# Nanobody variants against a Nitrospira DUF4258 protein

The target is a DUF4258 domain-containing protein from an unclassified Nitrospira.

Target sequence: MATSPIENIIYASPEKLREIYKKSQYPKLIREGKLTREILKDNELDAERLNETDFPSGTRTQTIIYYDFSNAELYVKVHQYVLPNGNIAGSGKPDPKVIVHNGIRYCFASPGSDLLQQT

Starting nanobody, numbered sequentially like the target: QVQLAETGGGLVQPGGARTLSCAASESLSNLFILGWYRQAPGKPRELVAEINRLGRTRYGDSLKGRFTISRDNAANTVNLQMNNLAPEDTALYYCNAKKYAFDRFLNYWGQGTQVTVSS

Predicted structure:
Amino acid sequence: MATSPIENIIYASPEKLREIYKKSQYPKLIREGKLTREILKDNELDAERLNETDFPSGTRTQTIIYYDFSNAELYVKVHQYVLPNGNIAGSGKPDPKVIVHNGIRYCFASPGSDLLQQT
Amino acid sequence: QVQLAETGGGLVQPGGARTLSCAASESLSNLFILGWYRQAPGKPRELVAEINRLGRTRYGDSLKGRFTISRDNAANTVNLQMNNLAPEDTALYYCNAKKYAFDRFLNYWGQGTQVTVSS
Repeated sequence: MATSPIENIIYASPEKLREIYKKSQYPKLIREGKLTREILKDNELDAERLNETDFPSGTRTQTIIYYDFSNAELYVKVHQYVLPNGNIAGSGKPDPKVIVHNGIRYCFASPGSDLLQQT
Repeated sequence: QVQLAETGGGLVQPGGARTLSCAASESLSNLFILGWYRQAPGKPRELVAEINRLGRTRYGDSLKGRFTISRDNAANTVNLQMNNLAPEDTALYYCNAKKYAFDRFLNYWGQGTQVTVSS
């Protein structure tokens, strides 16, 4: 039987998630290599997606989780596009999709989603 | 739903050795953290050992280097080698697996296997 230690969930806009991430400890912990990095998804973009984004051929979409091995309730899941030259597209920073901060699990919801109306 | 089945428990003489094994119902490659915990009567459950998919390990503070966790991908098991056993090691030993699913880590537990170190 599966259990989850964190039961509080808030759905948040991309802008709110980026704000929480920037103010959190995660950017520092990631830079210092103090979190375990696991790639959850890593795919080359297909032609349809390349046409939609104007990214160069060979661009990859990645979903990554960074977590504390000694406390797996401390984690952030991010998304990024990686260009053929290895650089992260756009702002150059990963885009948080799930973040645990102060005992609350914040999860991405698309702008205009009904999930954002639950706060 | 991940099912975990422990084997290898039983009666052991002081100073003896024993290997516990935990078989998982799905590939170990899907399980981010695998571990062993133990609980003696009247005491809280405590960490014995954990291993992640990258092969990094951590151990409970009181084990004095006597225990080793390993994973066997071919057998789809996680194993605990216990050496120099003492009566204080008498406990019910549980296998644990943590799997990341969408927005959280989920914990799965086995039923436990009893290790009794004879007085």

All structures and binding outcomes here are computational predictions, not measurements.

## CDR3 and the strands around target Ile65

The first variant is L54G/F105N, with the starting nanobody as template. Binder Leu54 grazes target Thr36, Arg37 and Glu38, while Phe105 sits against target Ile65, Tyr67, Ala72 and Tyr75. Predicted binding is much weaker, and no reliable pose emerges. A small polar amide probably suits the hydrophobic site of Phe105 poorly, though this pair alone cannot separate the replacements.

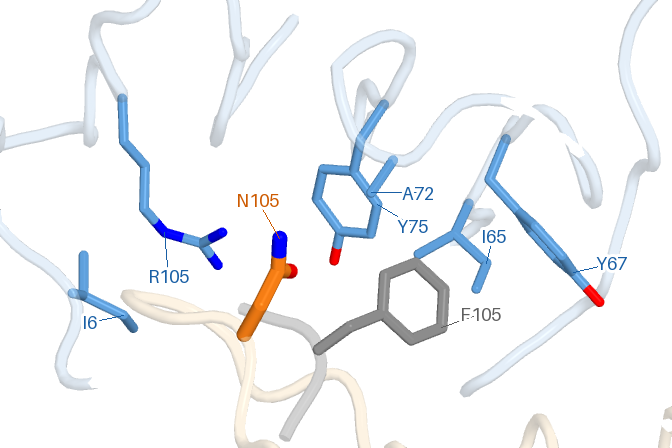
F105N near target Ile65, Tyr67, Ala72 and Tyr75, with the old side chain gray, the new one orange and target residues blue. The close-ups each come from a single predicted structure, whose polar contacts are dashed; the text counts only contacts that most of the models share.

I33K/Y100T replaces binder Ile33, which lies against target Tyr67 and Phe69, and Tyr100, which meets target Leu40, Ile65, Tyr75 and Lys77. Predicted affinity falls sharply. The model finds no convincing placement, and either change could be responsible: lysine brings a charge to an aromatic surface, and threonine covers far less than a ring.

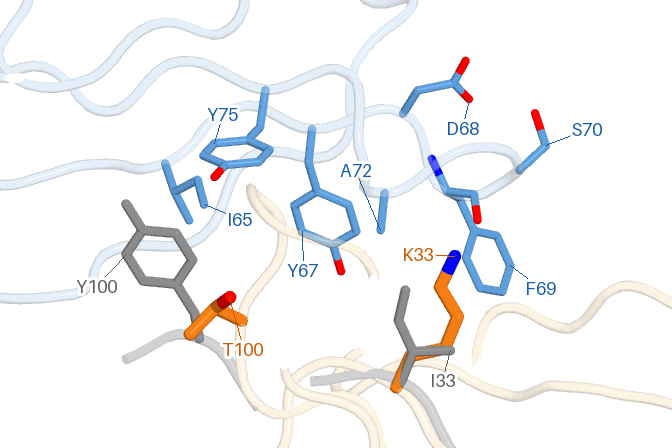
I33K/Y100T laid onto the template's pose, beside target Ile65, Tyr67, Phe69 and Tyr75.

I51P/Y100R changes the same tyrosine along with binder Ile51, which only brushes target Phe69. The calculation strongly disfavors the pair and leaves its pose uncertain. Arginine would bring positive charge near target Lys77, while proline may distort the strand leading into CDR2.

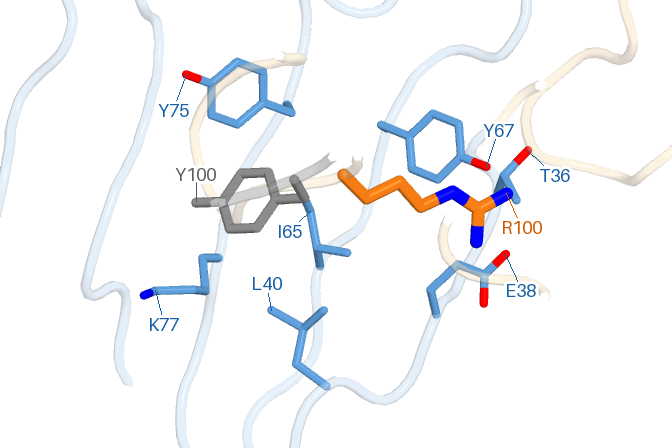
Y100R laid onto the template's pose, among target Leu40, Ile65, Tyr75 and Lys77.

L54G/F105L again removes the light contact of binder Leu54 and the ring beside target Ile65 and Tyr67. Predicted binding is essentially unchanged, and the template stays. Gly54 grazes target Glu38, and Leu105 meets Ala72 and Glu73. Binder Tyr100 leaves target Leu40 and Lys77 for Tyr67 and a hydrogen bond to the Ala72 backbone. Binder Arg56 settles against target Phe69, and the Asp103 backbone loses its bond to target Tyr75. Only position 105 differs from L54G/F105N, so the model prefers leucine to asparagine here, presumably for its hydrophobicity.

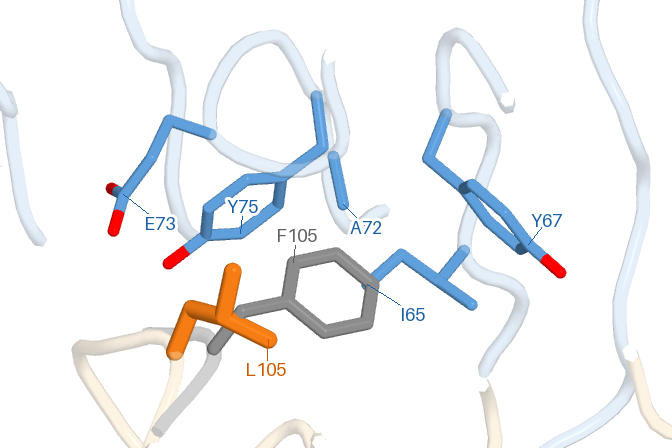
F105L with target Ile65, Tyr67, Ala72, Glu73 and Tyr75.

## The target's Phe69 loop and N-terminus

R56A/R58Y replaces two CDR2 arginines: Arg56 lightly touches target Phe69, and Arg58 rests on Phe69 and Ser70. The pair is predicted to be harmless but offers no gain, and is not kept. Ala56 and Tyr58 preserve those contacts, and binder Trp109 adds a backbone hydrogen bond with target Met1. Tyrosine's long, flat side chain may stand in for arginine's, suggesting that charge is dispensable at 58.

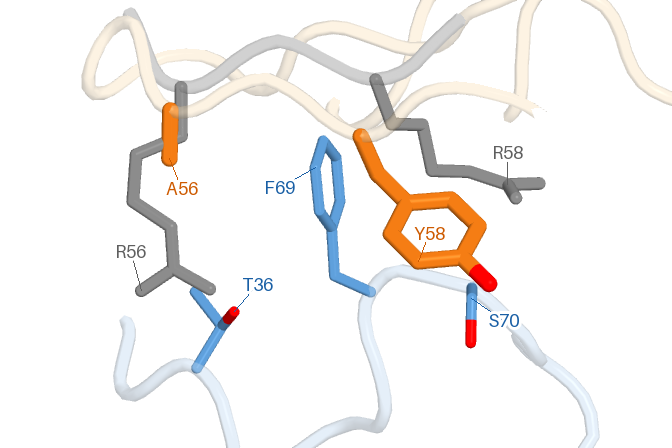
R56A/R58Y beside target Thr36, Phe69 and Ser70.

R58H/L106Y alters that same contact with Phe69 and Ser70, together with binder Leu106, which skims target Ala2, Thr3 and Ser4. Predicted binding is greatly reduced, with no dependable pose. Histidine may reach less well across the loop, or the larger tyrosine may disturb CDR3.

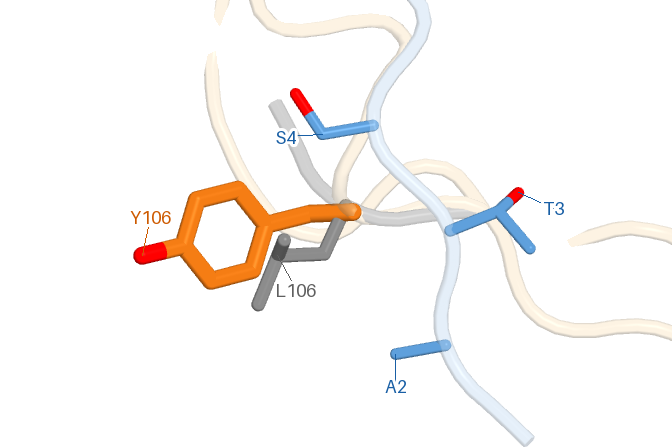
L106Y laid onto the template's pose, near target Ala2, Thr3 and Ser4.

## Around target Leu40 and Tyr67

In Y100R/F102L, binder Tyr100 gives up its ring beside target Leu40, and Phe102, whose backbone hydrogen-bonds to target Lys77, becomes leucine. Predicted affinity drops steeply, and the complex has no trustworthy arrangement. Leucine could in principle keep a backbone bond, so Arg100, shared with I51P/Y100R, is the likelier cause.

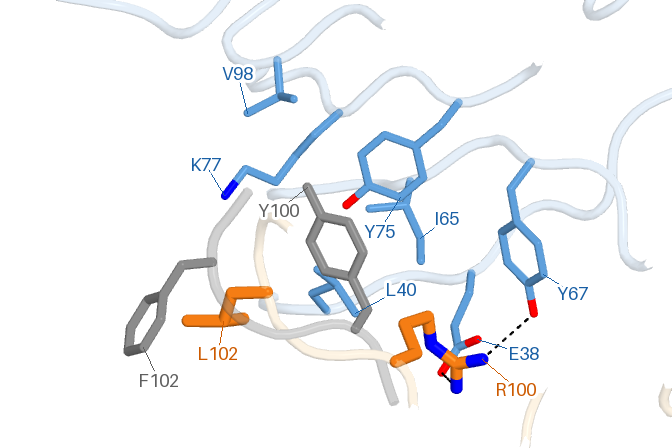
Y100R/F102L with target Leu40, Ile65, Tyr75, Lys77 and Val98.

F32I/R56N replaces binder Phe32, which contacts target Glu38 and Leu40, and Arg56, at the fringe of target Phe69. Predicted binding is stronger, and this variant becomes the template. Ile32 keeps Glu38 and trades Leu40 for Tyr67, while Asn56 lies more fully against Phe69. Both smaller side chains may fit more snugly, but neither can take the credit alone.

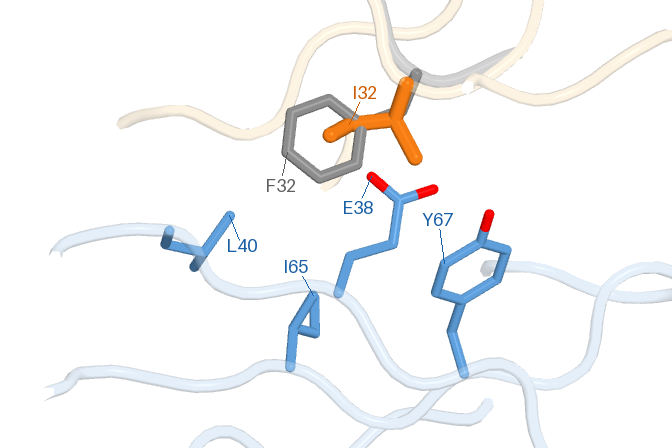
F32I among target Glu38, Leu40, Ile65 and Tyr67.

## CDR2 and the neighboring CDR3 contacts

R58T/L106S changes binder Arg58, on target Phe69 and Ser70, and Leu106, which now brushes only target Thr3. The pair is predicted to be very harmful. Thr58 retains Phe69 but loses Ser70, and Ser106 makes no consistent target contact, although binder Lys98 gains one with target Ala72. Threonine may be too short to span the loop, and Leu106 may help shape CDR3.

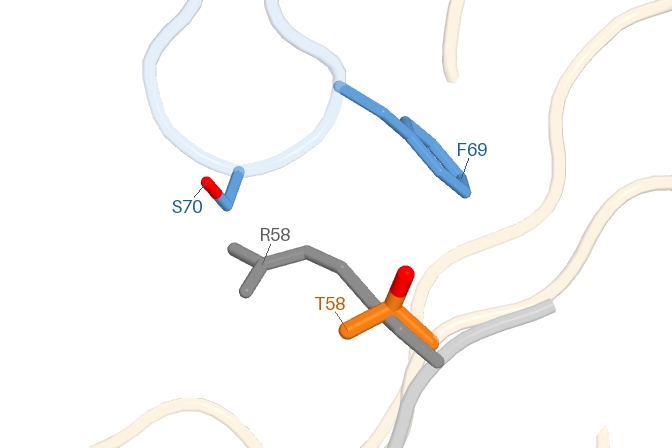
R58T beside target Phe69 and Ser70.

L54F/Y100T enlarges binder Leu54, at the edge of target Thr36 to Glu38, and shrinks Tyr100, against target Leu40, Ile65, Tyr75 and Lys77. Predicted binding is far weaker than the template's, and no pose is well supported. Thr100 has now given this result with two different partners, which suggests that the site needs a larger side chain.

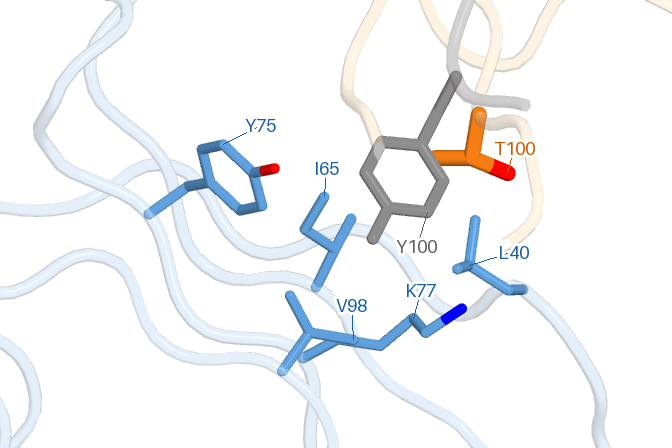
Y100T with target Leu40, Ile65, Tyr75, Lys77 and Val98.

I51Y/R58V replaces binder Ile51, in slight contact with target Phe69, and Arg58, which covers Phe69 and Ser70. The variant is heavily disfavored by the calculation. Tyr51 still only grazes Phe69, while Val58, like threonine, keeps Phe69 and misses Ser70. Short branched residues seem ill suited to 58, though the bulky Tyr51 could also strain the nanobody.

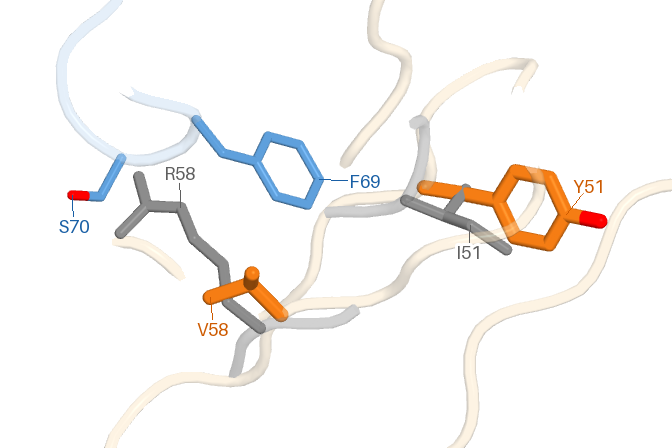
I51Y/R58V next to target Phe69 and Ser70.

R53Y/Y108R exchanges binder Arg53, which lies against target Glu38 and forms a salt bridge with it, and Tyr108, which just reaches target Met1. Predicted affinity falls a long way, and the model cannot place the binder with confidence. Losing the salt bridge is the simplest explanation, but Arg108 may contribute.

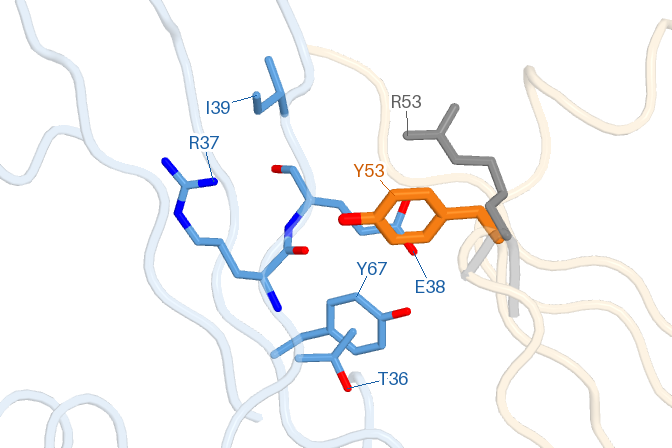
R53Y laid onto the template's pose, near target Arg37, Glu38 and Tyr67.

T57I/Y100F changes binder Thr57, marginally in touch with target Phe69, and removes the hydroxyl from Tyr100, beside target Leu40, Ile65, Tyr75 and Lys77. Predicted binding is improved, and both replacements enter the template. Ile57 and Phe100 touch the same residues as their predecessors, so these contacts do not explain the gain. Phenylalanine may suit the largely nonpolar site better, or isoleucine may steady the CDR2 strand.

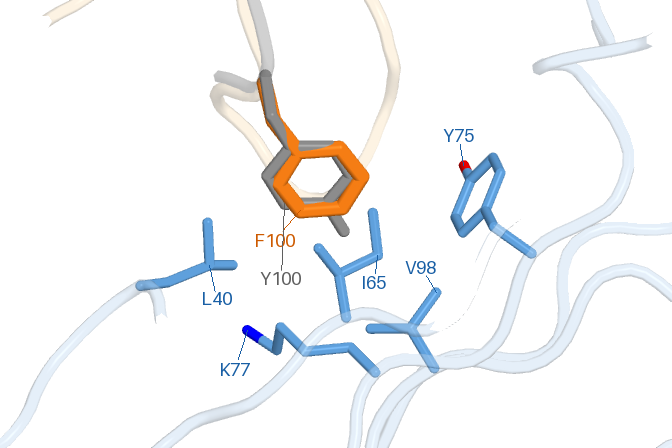
Y100F among target Leu40, Ile65, Tyr75, Lys77 and Val98.

N52W/R58Y replaces two residues resting on target Phe69. In the current template, binder Asn52 also hydrogen-bonds to target Tyr67, while Arg58 bonds to the Phe69 backbone and contacts Ser70. Predicted binding is much reduced, with no credible pose. Tyr58 was tolerated on the starting template, so suspicion falls on Trp52, which probably crowds the site and loses the bond to Tyr67. Arg58 may also matter more on this template.

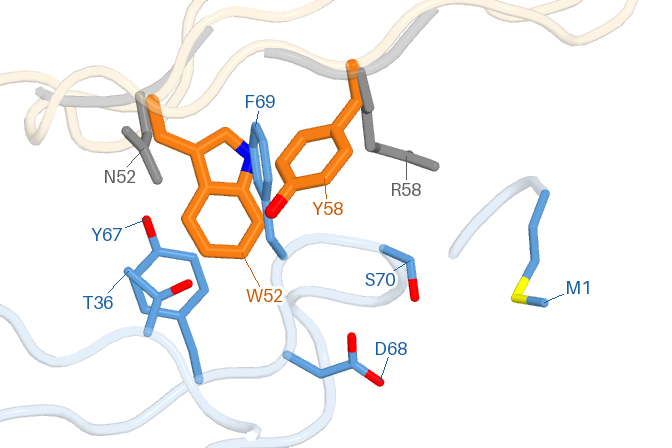
N52W/R58Y laid onto the template's pose, beside target Tyr67, Phe69 and Ser70.

I57S/F105Y makes binder Ile57, at the rim of target Phe69, small and polar, and adds a hydroxyl to Phe105, against target Ile65, Tyr67, Ala72 and Tyr75. The calculation finds this pair very harmful. Ser57 still brushes Phe69, but Tyr105 shifts to Ala72 and Glu73. Binder Phe100 loses target Leu40 and Lys77, and the Asp103 backbone loses its bond to target Tyr75. New hydrogen bonds link the binder's Phe102 backbone to target Lys77 and its Asp103 to target Tyr11. Leu105 accompanied a similar shift at no predicted cost, so the shift alone cannot explain the loss. The hydroxyl or Ser57 may carry a separate penalty.

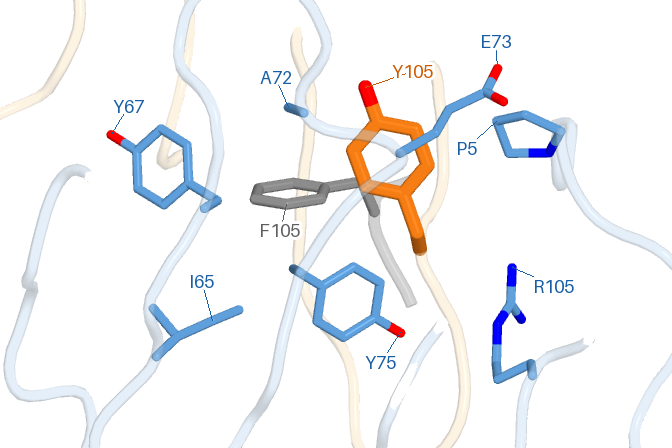
F105Y with target Ile65, Tyr67, Ala72, Glu73 and Tyr75.

I51G/N52Y removes the side chain of binder Ile51, which skims target Phe69, and replaces Asn52, the partner of target Tyr67 and Phe69. Predicted affinity is far lower, and the pose is unresolved. As with tryptophan, a large ring at 52 may not fit, while glycine could loosen the base of CDR2.

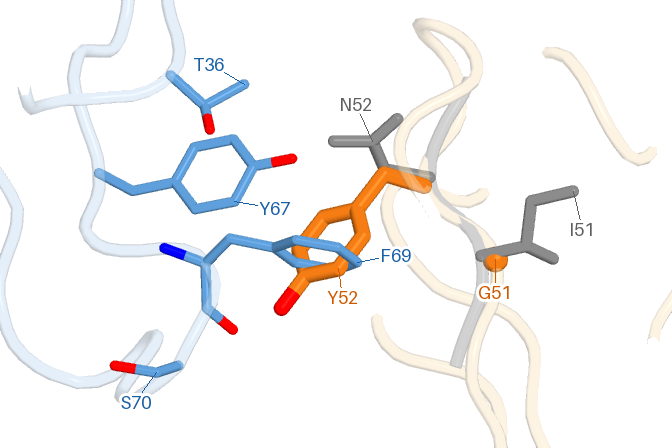
I51G/N52Y laid onto the template's pose, near target Tyr67, Phe69 and Ser70.

## The resulting interface

The best design overall carries F32I/R56N/T57I/Y100F. Its predicted binding is much stronger than the starting nanobody's, and its interface is modelled with confidence.

Final sequence: QVQLAETGGGLVQPGGARTLSCAASESLSNLIILGWYRQAPGKPRELVAEINRLGNIRYGDSLKGRFTISRDNAANTVNLQMNNLAPEDTALYYCNAKKFAFDRFLNYWGQGTQVTVSS

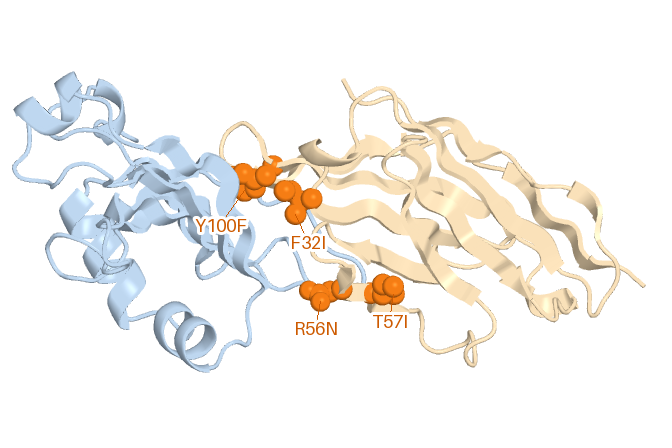
The final complex, with the target pale blue, the binder pale orange and side chains that differ from the start as orange spheres.

The predictions favor hydrophobic CDR3 side chains over the target's strands. Binder Phe100 covers target Leu40, Ile65, Tyr75 and Lys77, and Phe105 covers Ile65, Tyr67, Ala72 and Tyr75. Position 100 appears to need an aromatic ring, since every variant with threonine or arginine there is strongly disfavored. At 105, the calculation accepts phenylalanine or leucine but disfavors the variants with asparagine or tyrosine.

Target Tyr67 and Phe69 form the other center of the modelled interface. The preferred design meets them with aliphatic Ile32 and Ile33, compact Asn52 and Asn56, and Glu50. Position 58 seems to need enough reach for target Ser70, which arginine supplies, as does tyrosine on the starting template. Salt bridges from binder Arg53 to target Glu38 and from Asp103 to target Lys77 complete the site, although only Arg53 was varied.

The predictions argue against large rings at 52, short branched residues at 58 and loss of the positive charge at 53. They also counsel keeping Ile51 and Leu106, which make little target contact but may support the loops. Because all replacements came in pairs, these preferences are firmest where a pattern recurs with different partners, as at position 100.